# Designing a minibinder against a Microviridae nonstructural protein

The target, a nonstructural protein from Microviridae sp.: MIFKIFSVYDQKAECYLPPFYLPNRNVAVRTFQDSVNNPSHAFNHHPGDYVLVELGEFDDNSASFDIYPALKSLGTAFEYITKEGQPHESQ

The starting binder: NSSSRKREALIFAMLQGVLFLLFFLIGPDDPEYQEIKRMAESGDADVEEVLRRLVRYIRRLIRRARENGDDNVEVLEAMLIFAEFLRDLYRRAQ

Here is the predicted structure of the unmutated complex.
Amino acid sequence: MIFKIFSVYDQKAECYLPPFYLPNRNVAVRTFQDSVNNPSHAFNHHPGDYVLVELGEFDDNSASFDIYPALKSLGTAFEYITKEGQPHESQ
Amino acid sequence: NSSSRKREALIFAMLQGVLFLLFFLIGPDDPEYQEIKRMAESGDADVEEVLRRLVRYIRRLIRRARENGDDNVEVLEAMLIFAEFLRDLYRRAQ
């Protein structure tokens, strides 16, 4: 199985948070969006500071990493804030 | 051997990513999460035991999320797949 490798870049600290592994980009985006829209979550407090990034792929058959030569930005937390019926959690 | 040690170090590093994602999904207050985190952060961590507890914990979270109709079920199921992979990877390296 191929996992996608993600991280969150903290623009103020100039560092990447611990990487995490999910099956596809859609799951990672939903997780990030849910976290951003939760008022108890750190990403909600300073959404302009956090960037979801895709780093590469991991193959669990060979334990091999394929890291992208250029990281893919999937957007800042600010871009994922919603107010429409699903503001920070389900109603 | 050196290959087995590198694999164990890699598994431990990837395990930190699972703990990080759990922290953001459920927060720090759950005693079971805190125990798993404490075990993982100890200087003599039993990696297999940490992974076993982690898999069991995520399965419990999935059951609760399904019962409650939580939107978290899909991400928790994905986390379970990855955590079980780490556990199986560790076992094969032993």

All structures and changes in binding described here are computed predictions, and none has been checked by measurement.

## Interface positions on helices 4 and 1

Problem: How is predicted binding affected by the binder mutation E74A?

Solution: It isn't, really. E74, in helix 4, forms a salt bridge with target R30, whereas alanine makes no steady contact. Binder F24 gains contacts with target F20 and T31, which may compensate. The starting binder remains the best design so far, and so the base for the next mutation.

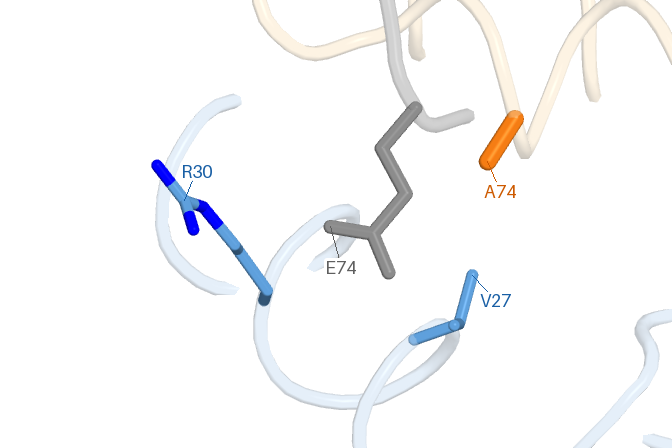
E74A beside target V27 and R30, with the old side chain gray, the new one orange and target residues blue. Only one of the repeated predictions is pictured each time, with dashes for its possible hydrogen bonds; the discussion ignores those that don't recur across predictions.

Problem: Does F24Y strengthen the binder's predicted hold on the target?

Solution: No, predicted binding gets weaker. F24, in helix 1, rests against target F43 and hydrogen-bonds to target H41 through the backbone. With tyrosine the binder cannot be placed reliably, perhaps because the added hydroxyl suits this oily site poorly. F24 stays.

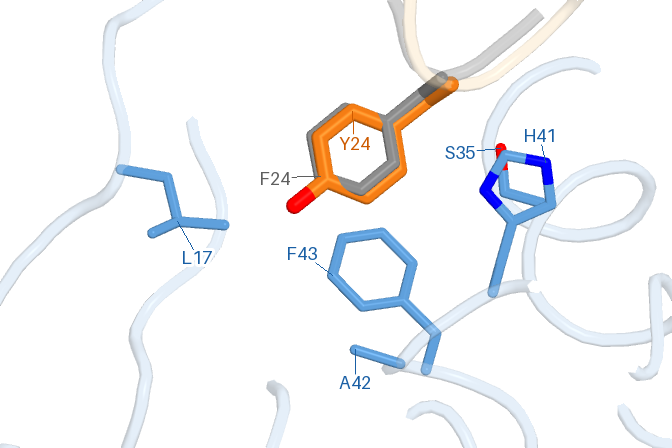
F24Y near target S35, H41 and F43.

Problem: Do D29N and F85R make the modelled binder–target association less stable?

Solution: No, it becomes more stable in the model. In helix 4, F85 lies against target F58 and D60; arginine contacts F3 and forms a salt bridge with D60. That charge pairing is the likelier cause, since loop position 29 makes no steady contact either way, though neither mutation is tested alone. This becomes the best design so far.

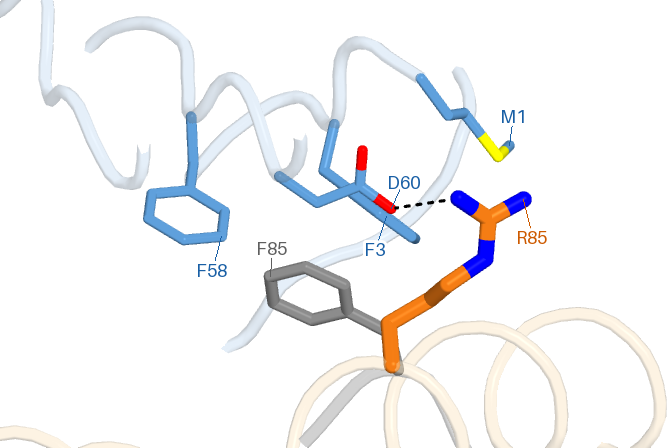
F85R among target F3, F58 and D60.

## The nonpolar face and its borders

Problem: How is predicted binding affected by L10Y and Q16Y, both in helix 1?

Solution: Negatively. Beforehand, L10 leans on target F65 and Q16 has no steady partner. No dependable binding arrangement emerges with the tyrosines, so the contacts cannot say which is responsible. Both are dropped.

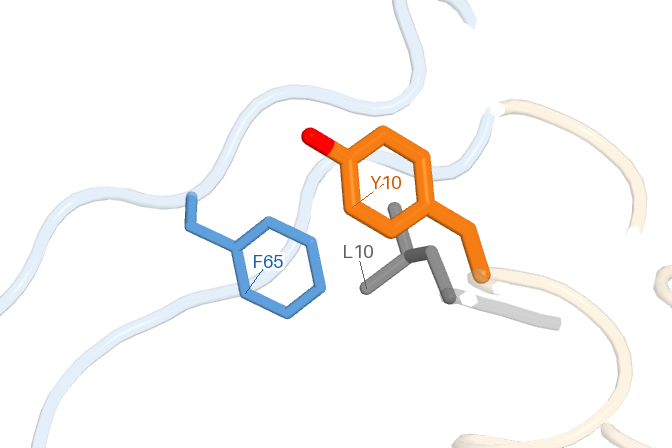
L10Y beside target F65.

Problem: Do M79F and F82L, in helix 4, strengthen the predicted hold?

Solution: No, predicted binding gets much weaker. M79 only grazes target L22, but F82 nestles among target F3, Y21 and F58. The new complex is too uncertain to read. Leucine may fit that aromatic cluster poorly, or the ring at 79 may crowd its neighbors. Neither is kept.

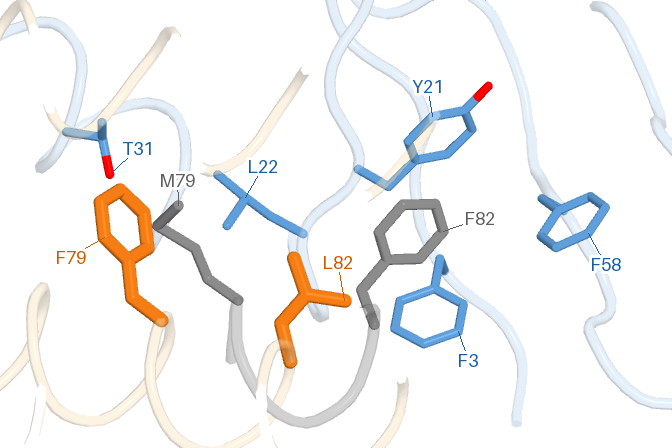
F82L and M79F with target F3, Y21, L22 and F58.

Problem: Do L10A and D71V make the modelled association less stable?

Solution: Yes, it is predicted to be less stable. Alanine scarcely reaches target F65, which leucine covers, and loop position 71 trades a glancing contact with target R30 for one with D34. Binder I81 and L89 also lose target F3 and A63. Thinner nonpolar packing is a plausible cause, and the design is set aside.

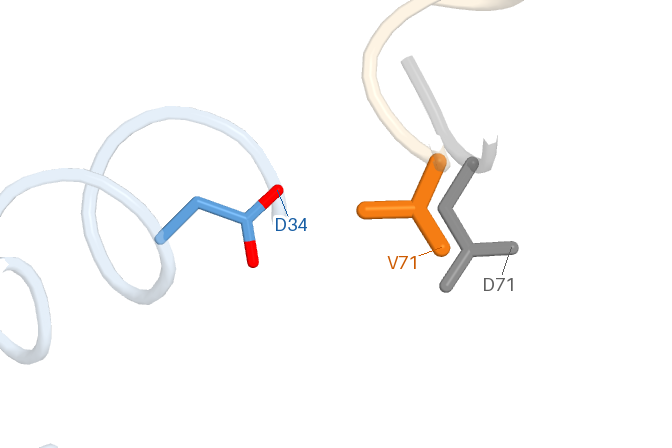
D71V near target D34.

Problem: How is predicted binding affected by F20Y and R85H?

Solution: Negatively. Binder F20, in helix 1, sits against target L17 and P18, while R85 pairs with target D60. The variant's placement is uncertain. Histidine, shorter and mostly uncharged, would probably lose the salt bridge, but the new tyrosine may matter too. Both are discarded.

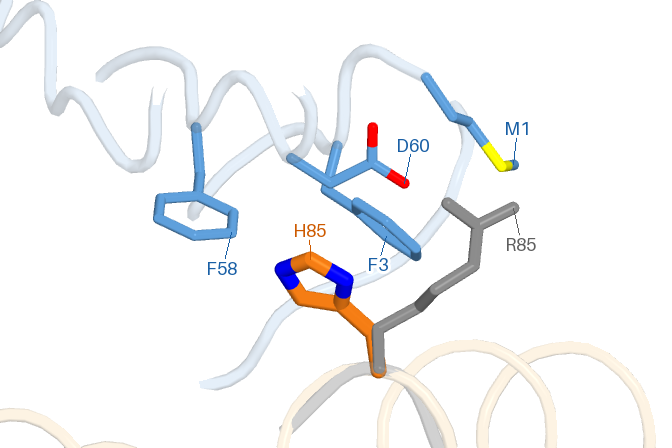
R85H near target F3, F58 and D60.

Problem: Do L10I, F23M and F82W strengthen the predicted hold?

Solution: No, predicted binding falls sharply. In the best design so far, L10 meets target F65, F23 in helix 1 brushes target H41, and F82 occupies the aromatic cluster. All the replacements are hydrophobic, yet no reliable complex results, suggesting that shape matters as well. None is retained.

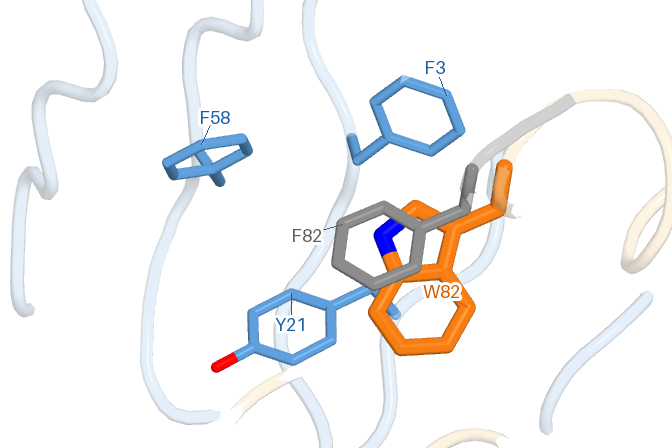
F82W among target F3, Y21 and F58.

Problem: Do E74L and L89A, in helix 4, make the modelled association less stable?

Solution: Yes, far less stable by prediction, with no trustworthy placement. Leucine cannot keep the salt bridge to target R30, and alanine may fall short of target A63, which L89 touches. Since E74A removes that bridge at little cost, suspicion falls on leucine's bulk or on L89A. Both are dropped.

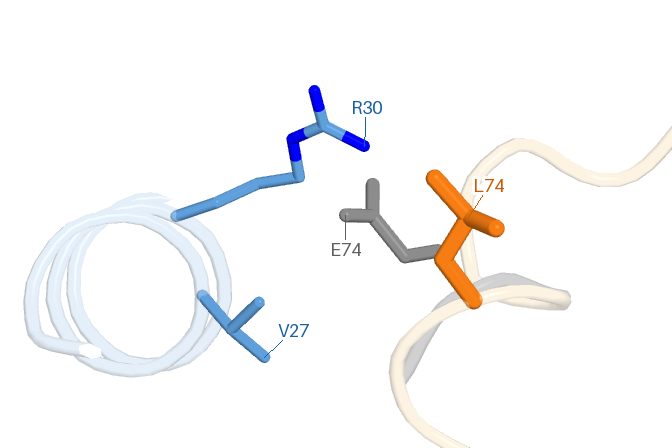
E74L near target V27 and R30, with the variant laid onto the earlier design's pose.

## Around binder positions 23 and 24

Problem: How is predicted binding affected by F24M?

Solution: Positively. Methionine gives up the backbone hydrogen bond to target H41, but keeps F43 and adds target F20, T31 and F32. Its flexible, unbranched chain probably follows this pocket better than a rigid ring does. The gain belongs to this mutation alone, and the design becomes the best so far.

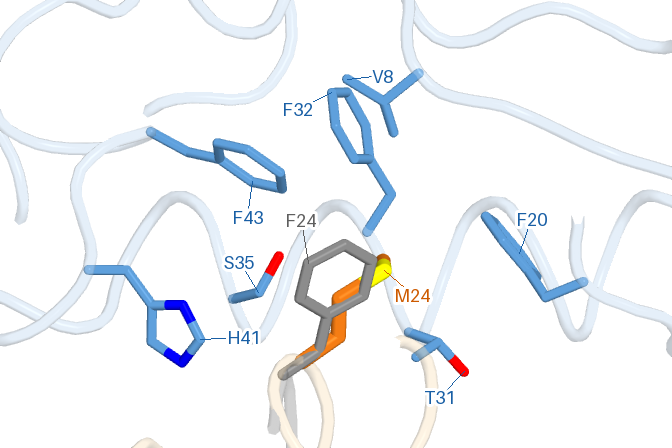
F24M among target F20, T31, F32, H41 and F43.

Problem: Do F23L, E74D and F82W strengthen the predicted hold?

Solution: No, predicted binding is much weaker. Leucine only skims target H41, where F23 now rests. However, D74 keeps the salt bridge to target R30, and W82 still meets target F3, Y21 and F58, so the contacts hardly explain the loss. F82W has now featured in two large declines, hinting that tryptophan is oversized here. Nothing carries forward.

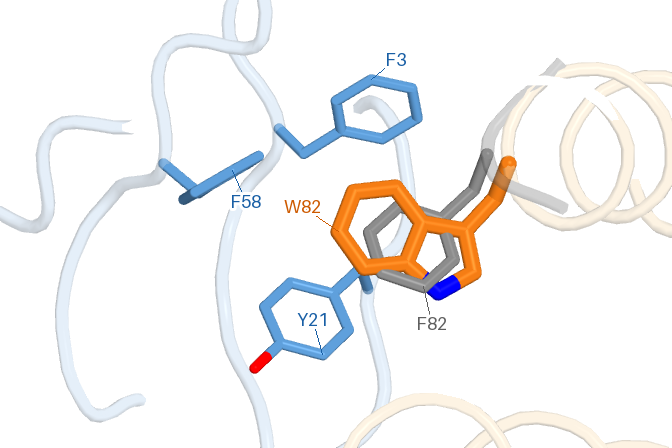
F82W against target F3, Y21 and F58.

Problem: Do M14Q, M24I and D71E make the modelled association less stable?

Solution: Yes, much less stable in the model, and the binder's position becomes doubtful. M14, in helix 1, lies among target Y21, F58 and F65, an unpromising home for polar glutamine. Branched isoleucine may lack M24's reach into its pocket, while D71 has only a faint contact with target R30 to lose. The effects cannot be separated, and all are dropped.

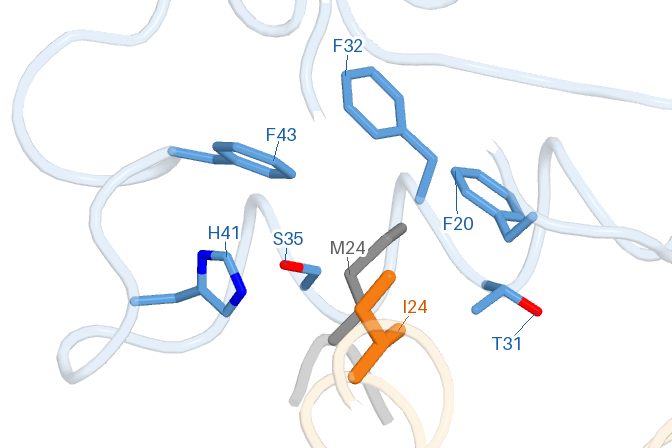
M24I near target F20, T31, F32 and F43.

## The middle of helix 1

Problem: How is predicted binding affected by L21G?

Solution: Very negatively. Binder L21 covers target F20 and L22, whereas glycine makes only a faint contact with F20. Removing the side chain probably leaves a gap, and glycine also tends to loosen helices. Leucine stays.

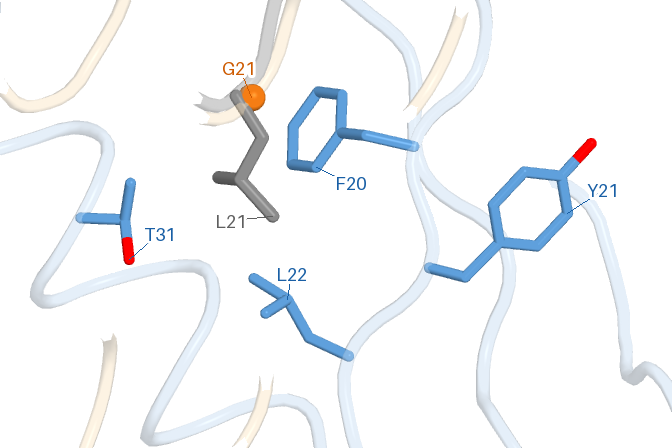
L21G beside target F20, Y21 and L22.

Problem: Do L10Y and L21V strengthen the predicted hold?

Solution: No, predicted binding gets far weaker. Tyrosine leaves target F65 for F58 and A63, and the shorter valine keeps target F20 but loses L22. Binder M24 and I81 also lose target F32 and F3. Valine's lack of reach echoes the glycine result, though L10Y may share the blame. Neither is kept.

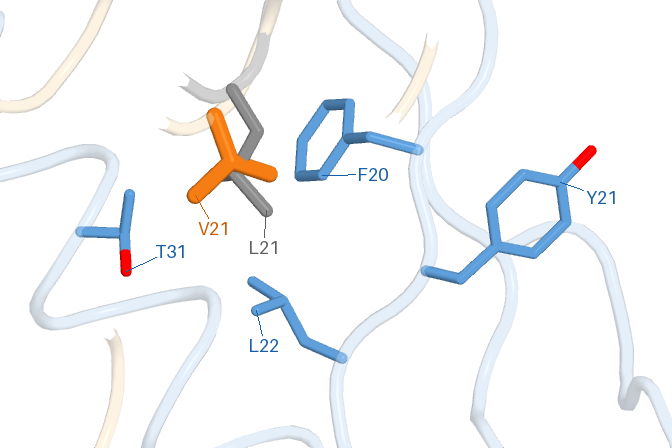
L21V beside target F20, Y21 and L22.

Problem: Do G17A and M24F make the modelled association less stable?

Solution: Yes, predicted stability drops. Binder G17 lightly touches target P18, P19 and F20; alanine instead meets target Y21, while binder M14 loses target F65. Phenylalanine at 24 contacts target H41 and F43 but gives up F20, T31 and F32. Undoing the earlier methionine gain could explain the decline, so G17A's own effect is unclear. Both are set aside.

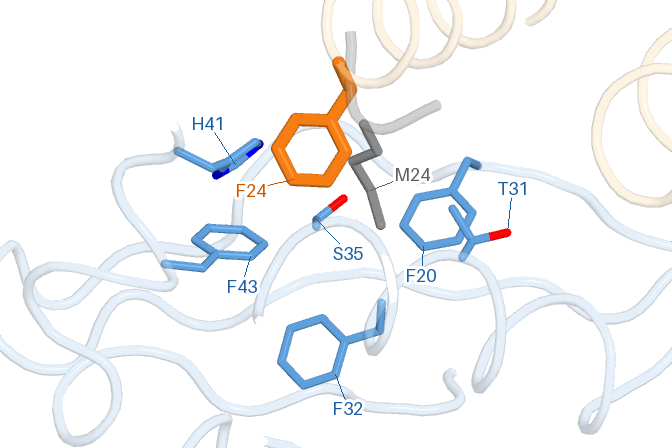
M24F among target F20, T31, F32, H41 and F43.

Problem: How is predicted binding affected by L21E?

Solution: Negatively, though less so than by glycine. Glutamate keeps leucine's contacts with target F20 and L22 and adds a hydrogen bond to the backbone of target Y21, while binder M24 loses target F32. The new bond probably cannot repay the cost of burying a charge among nonpolar groups. L21 remains.

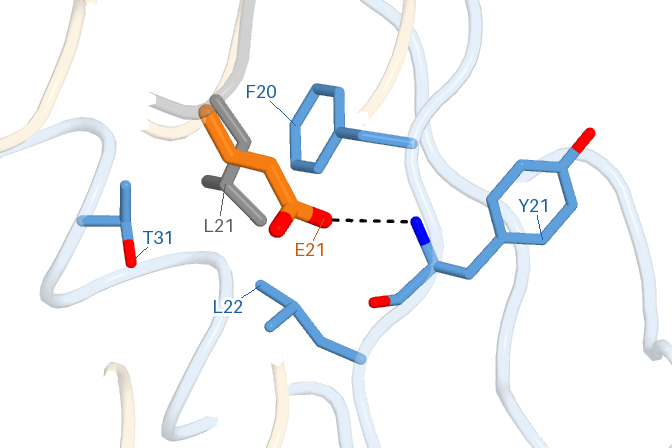
L21E beside target F20, Y21 and L22.

## The aromatic positions of helices 4 and 1

Problem: Do F82I and R85W strengthen the predicted hold?

Solution: Yes, they strengthen predicted binding. Isoleucine keeps phenylalanine's partners, target F3, Y21 and F58. Tryptophan surrenders the salt bridge but spreads over target F58, D60 and A63 and hydrogen-bonds to D60's backbone. Binder V75 also gains target L22. The smaller residue at 82 may make room for the larger one at 85, although neither is tested alone. This is now the best design so far.

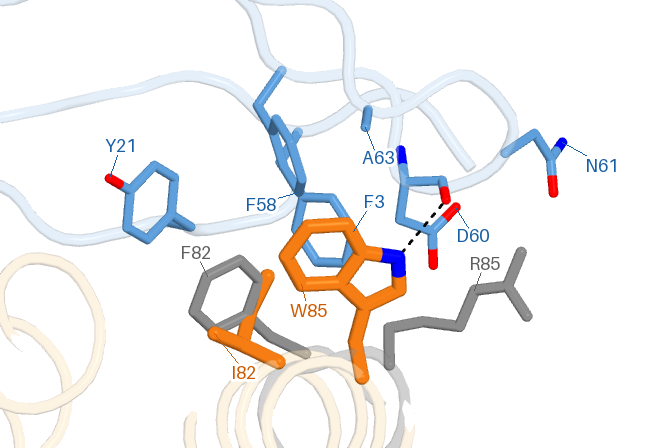
F82I and R85W with target F3, Y21, F58, D60 and A63.

Problem: Do N1S, F20V and F23S make the modelled association less stable?

Solution: No, it is predicted to become more stable. Position 1 has no steady target contact before or after. Valine at binder position 20 keeps target P18 and F20 but releases V8, L17 and F43. Serine at 23 turns a slight touch on target H41 into a hydrogen bond, and binder loop residue P28 now meets H41 too. Smaller side chains may let this end of the helix settle closer, but credit cannot be divided. All are kept.

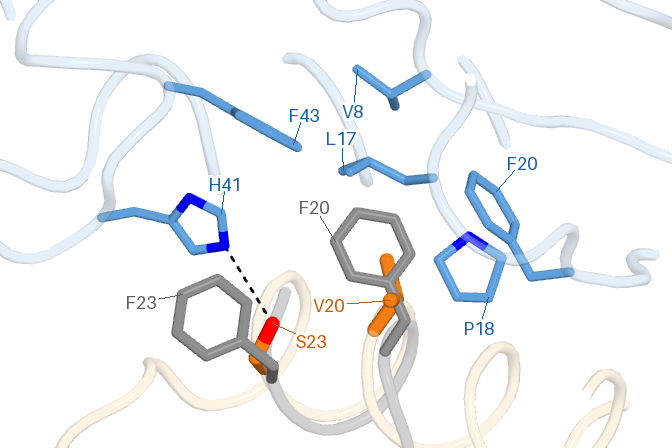
F20V and F23S near target L17, P18, F20, H41 and F43.

## What the target wants from a binder

That last design is the best overall, with a confidently modelled interface and predicted binding far better than the starting binder's. It carries N1S, F20V, F23S, F24M, D29N, F82I and F85W.

Its sequence: SSSSRKREALIFAMLQGVLVLLSMLIGPNDPEYQEIKRMAESGDADVEEVLRRLVRYIRRLIRRARENGDDNVEVLEAMLIIAEWLRDLYRRAQ

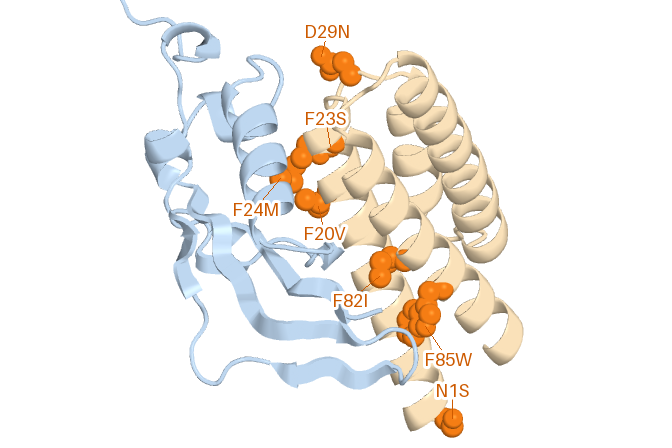
The final complex, with the target pale blue, the binder pale orange and side chains that differ from the start as orange spheres.

The predictions favor a mostly nonpolar face built from helices 1 and 4. In helix 1, the clearest evidence supports leucine at 21, covering target F20 and L22, and flexible methionine at 24, reaching target F20, T31, F32, S35 and F43. Binder L10 and M14 cover the region around target F65 and appear worth preserving, though they are only ever changed alongside other positions. Valine at 20 is favored together with serine at 23, which hydrogen-bonds to target H41.

In helix 4, the predictions favor isoleucine at 82, against target F3, Y21 and F58, paired with tryptophan at 85 beside target D60. Binder V75, A78 and I81 add nonpolar contacts with target L22, P23 and F3. Salt bridges seem optional, since the final model has neither the one to R30 nor the one to D60.

The predictions argue against glycine or a charge at binder position 21 and tyrosine at 24. Less certainly, because these come with other mutations, they disfavor tyrosine at 10, glutamine at 14, valine at 21, and leucine or tryptophan at 82.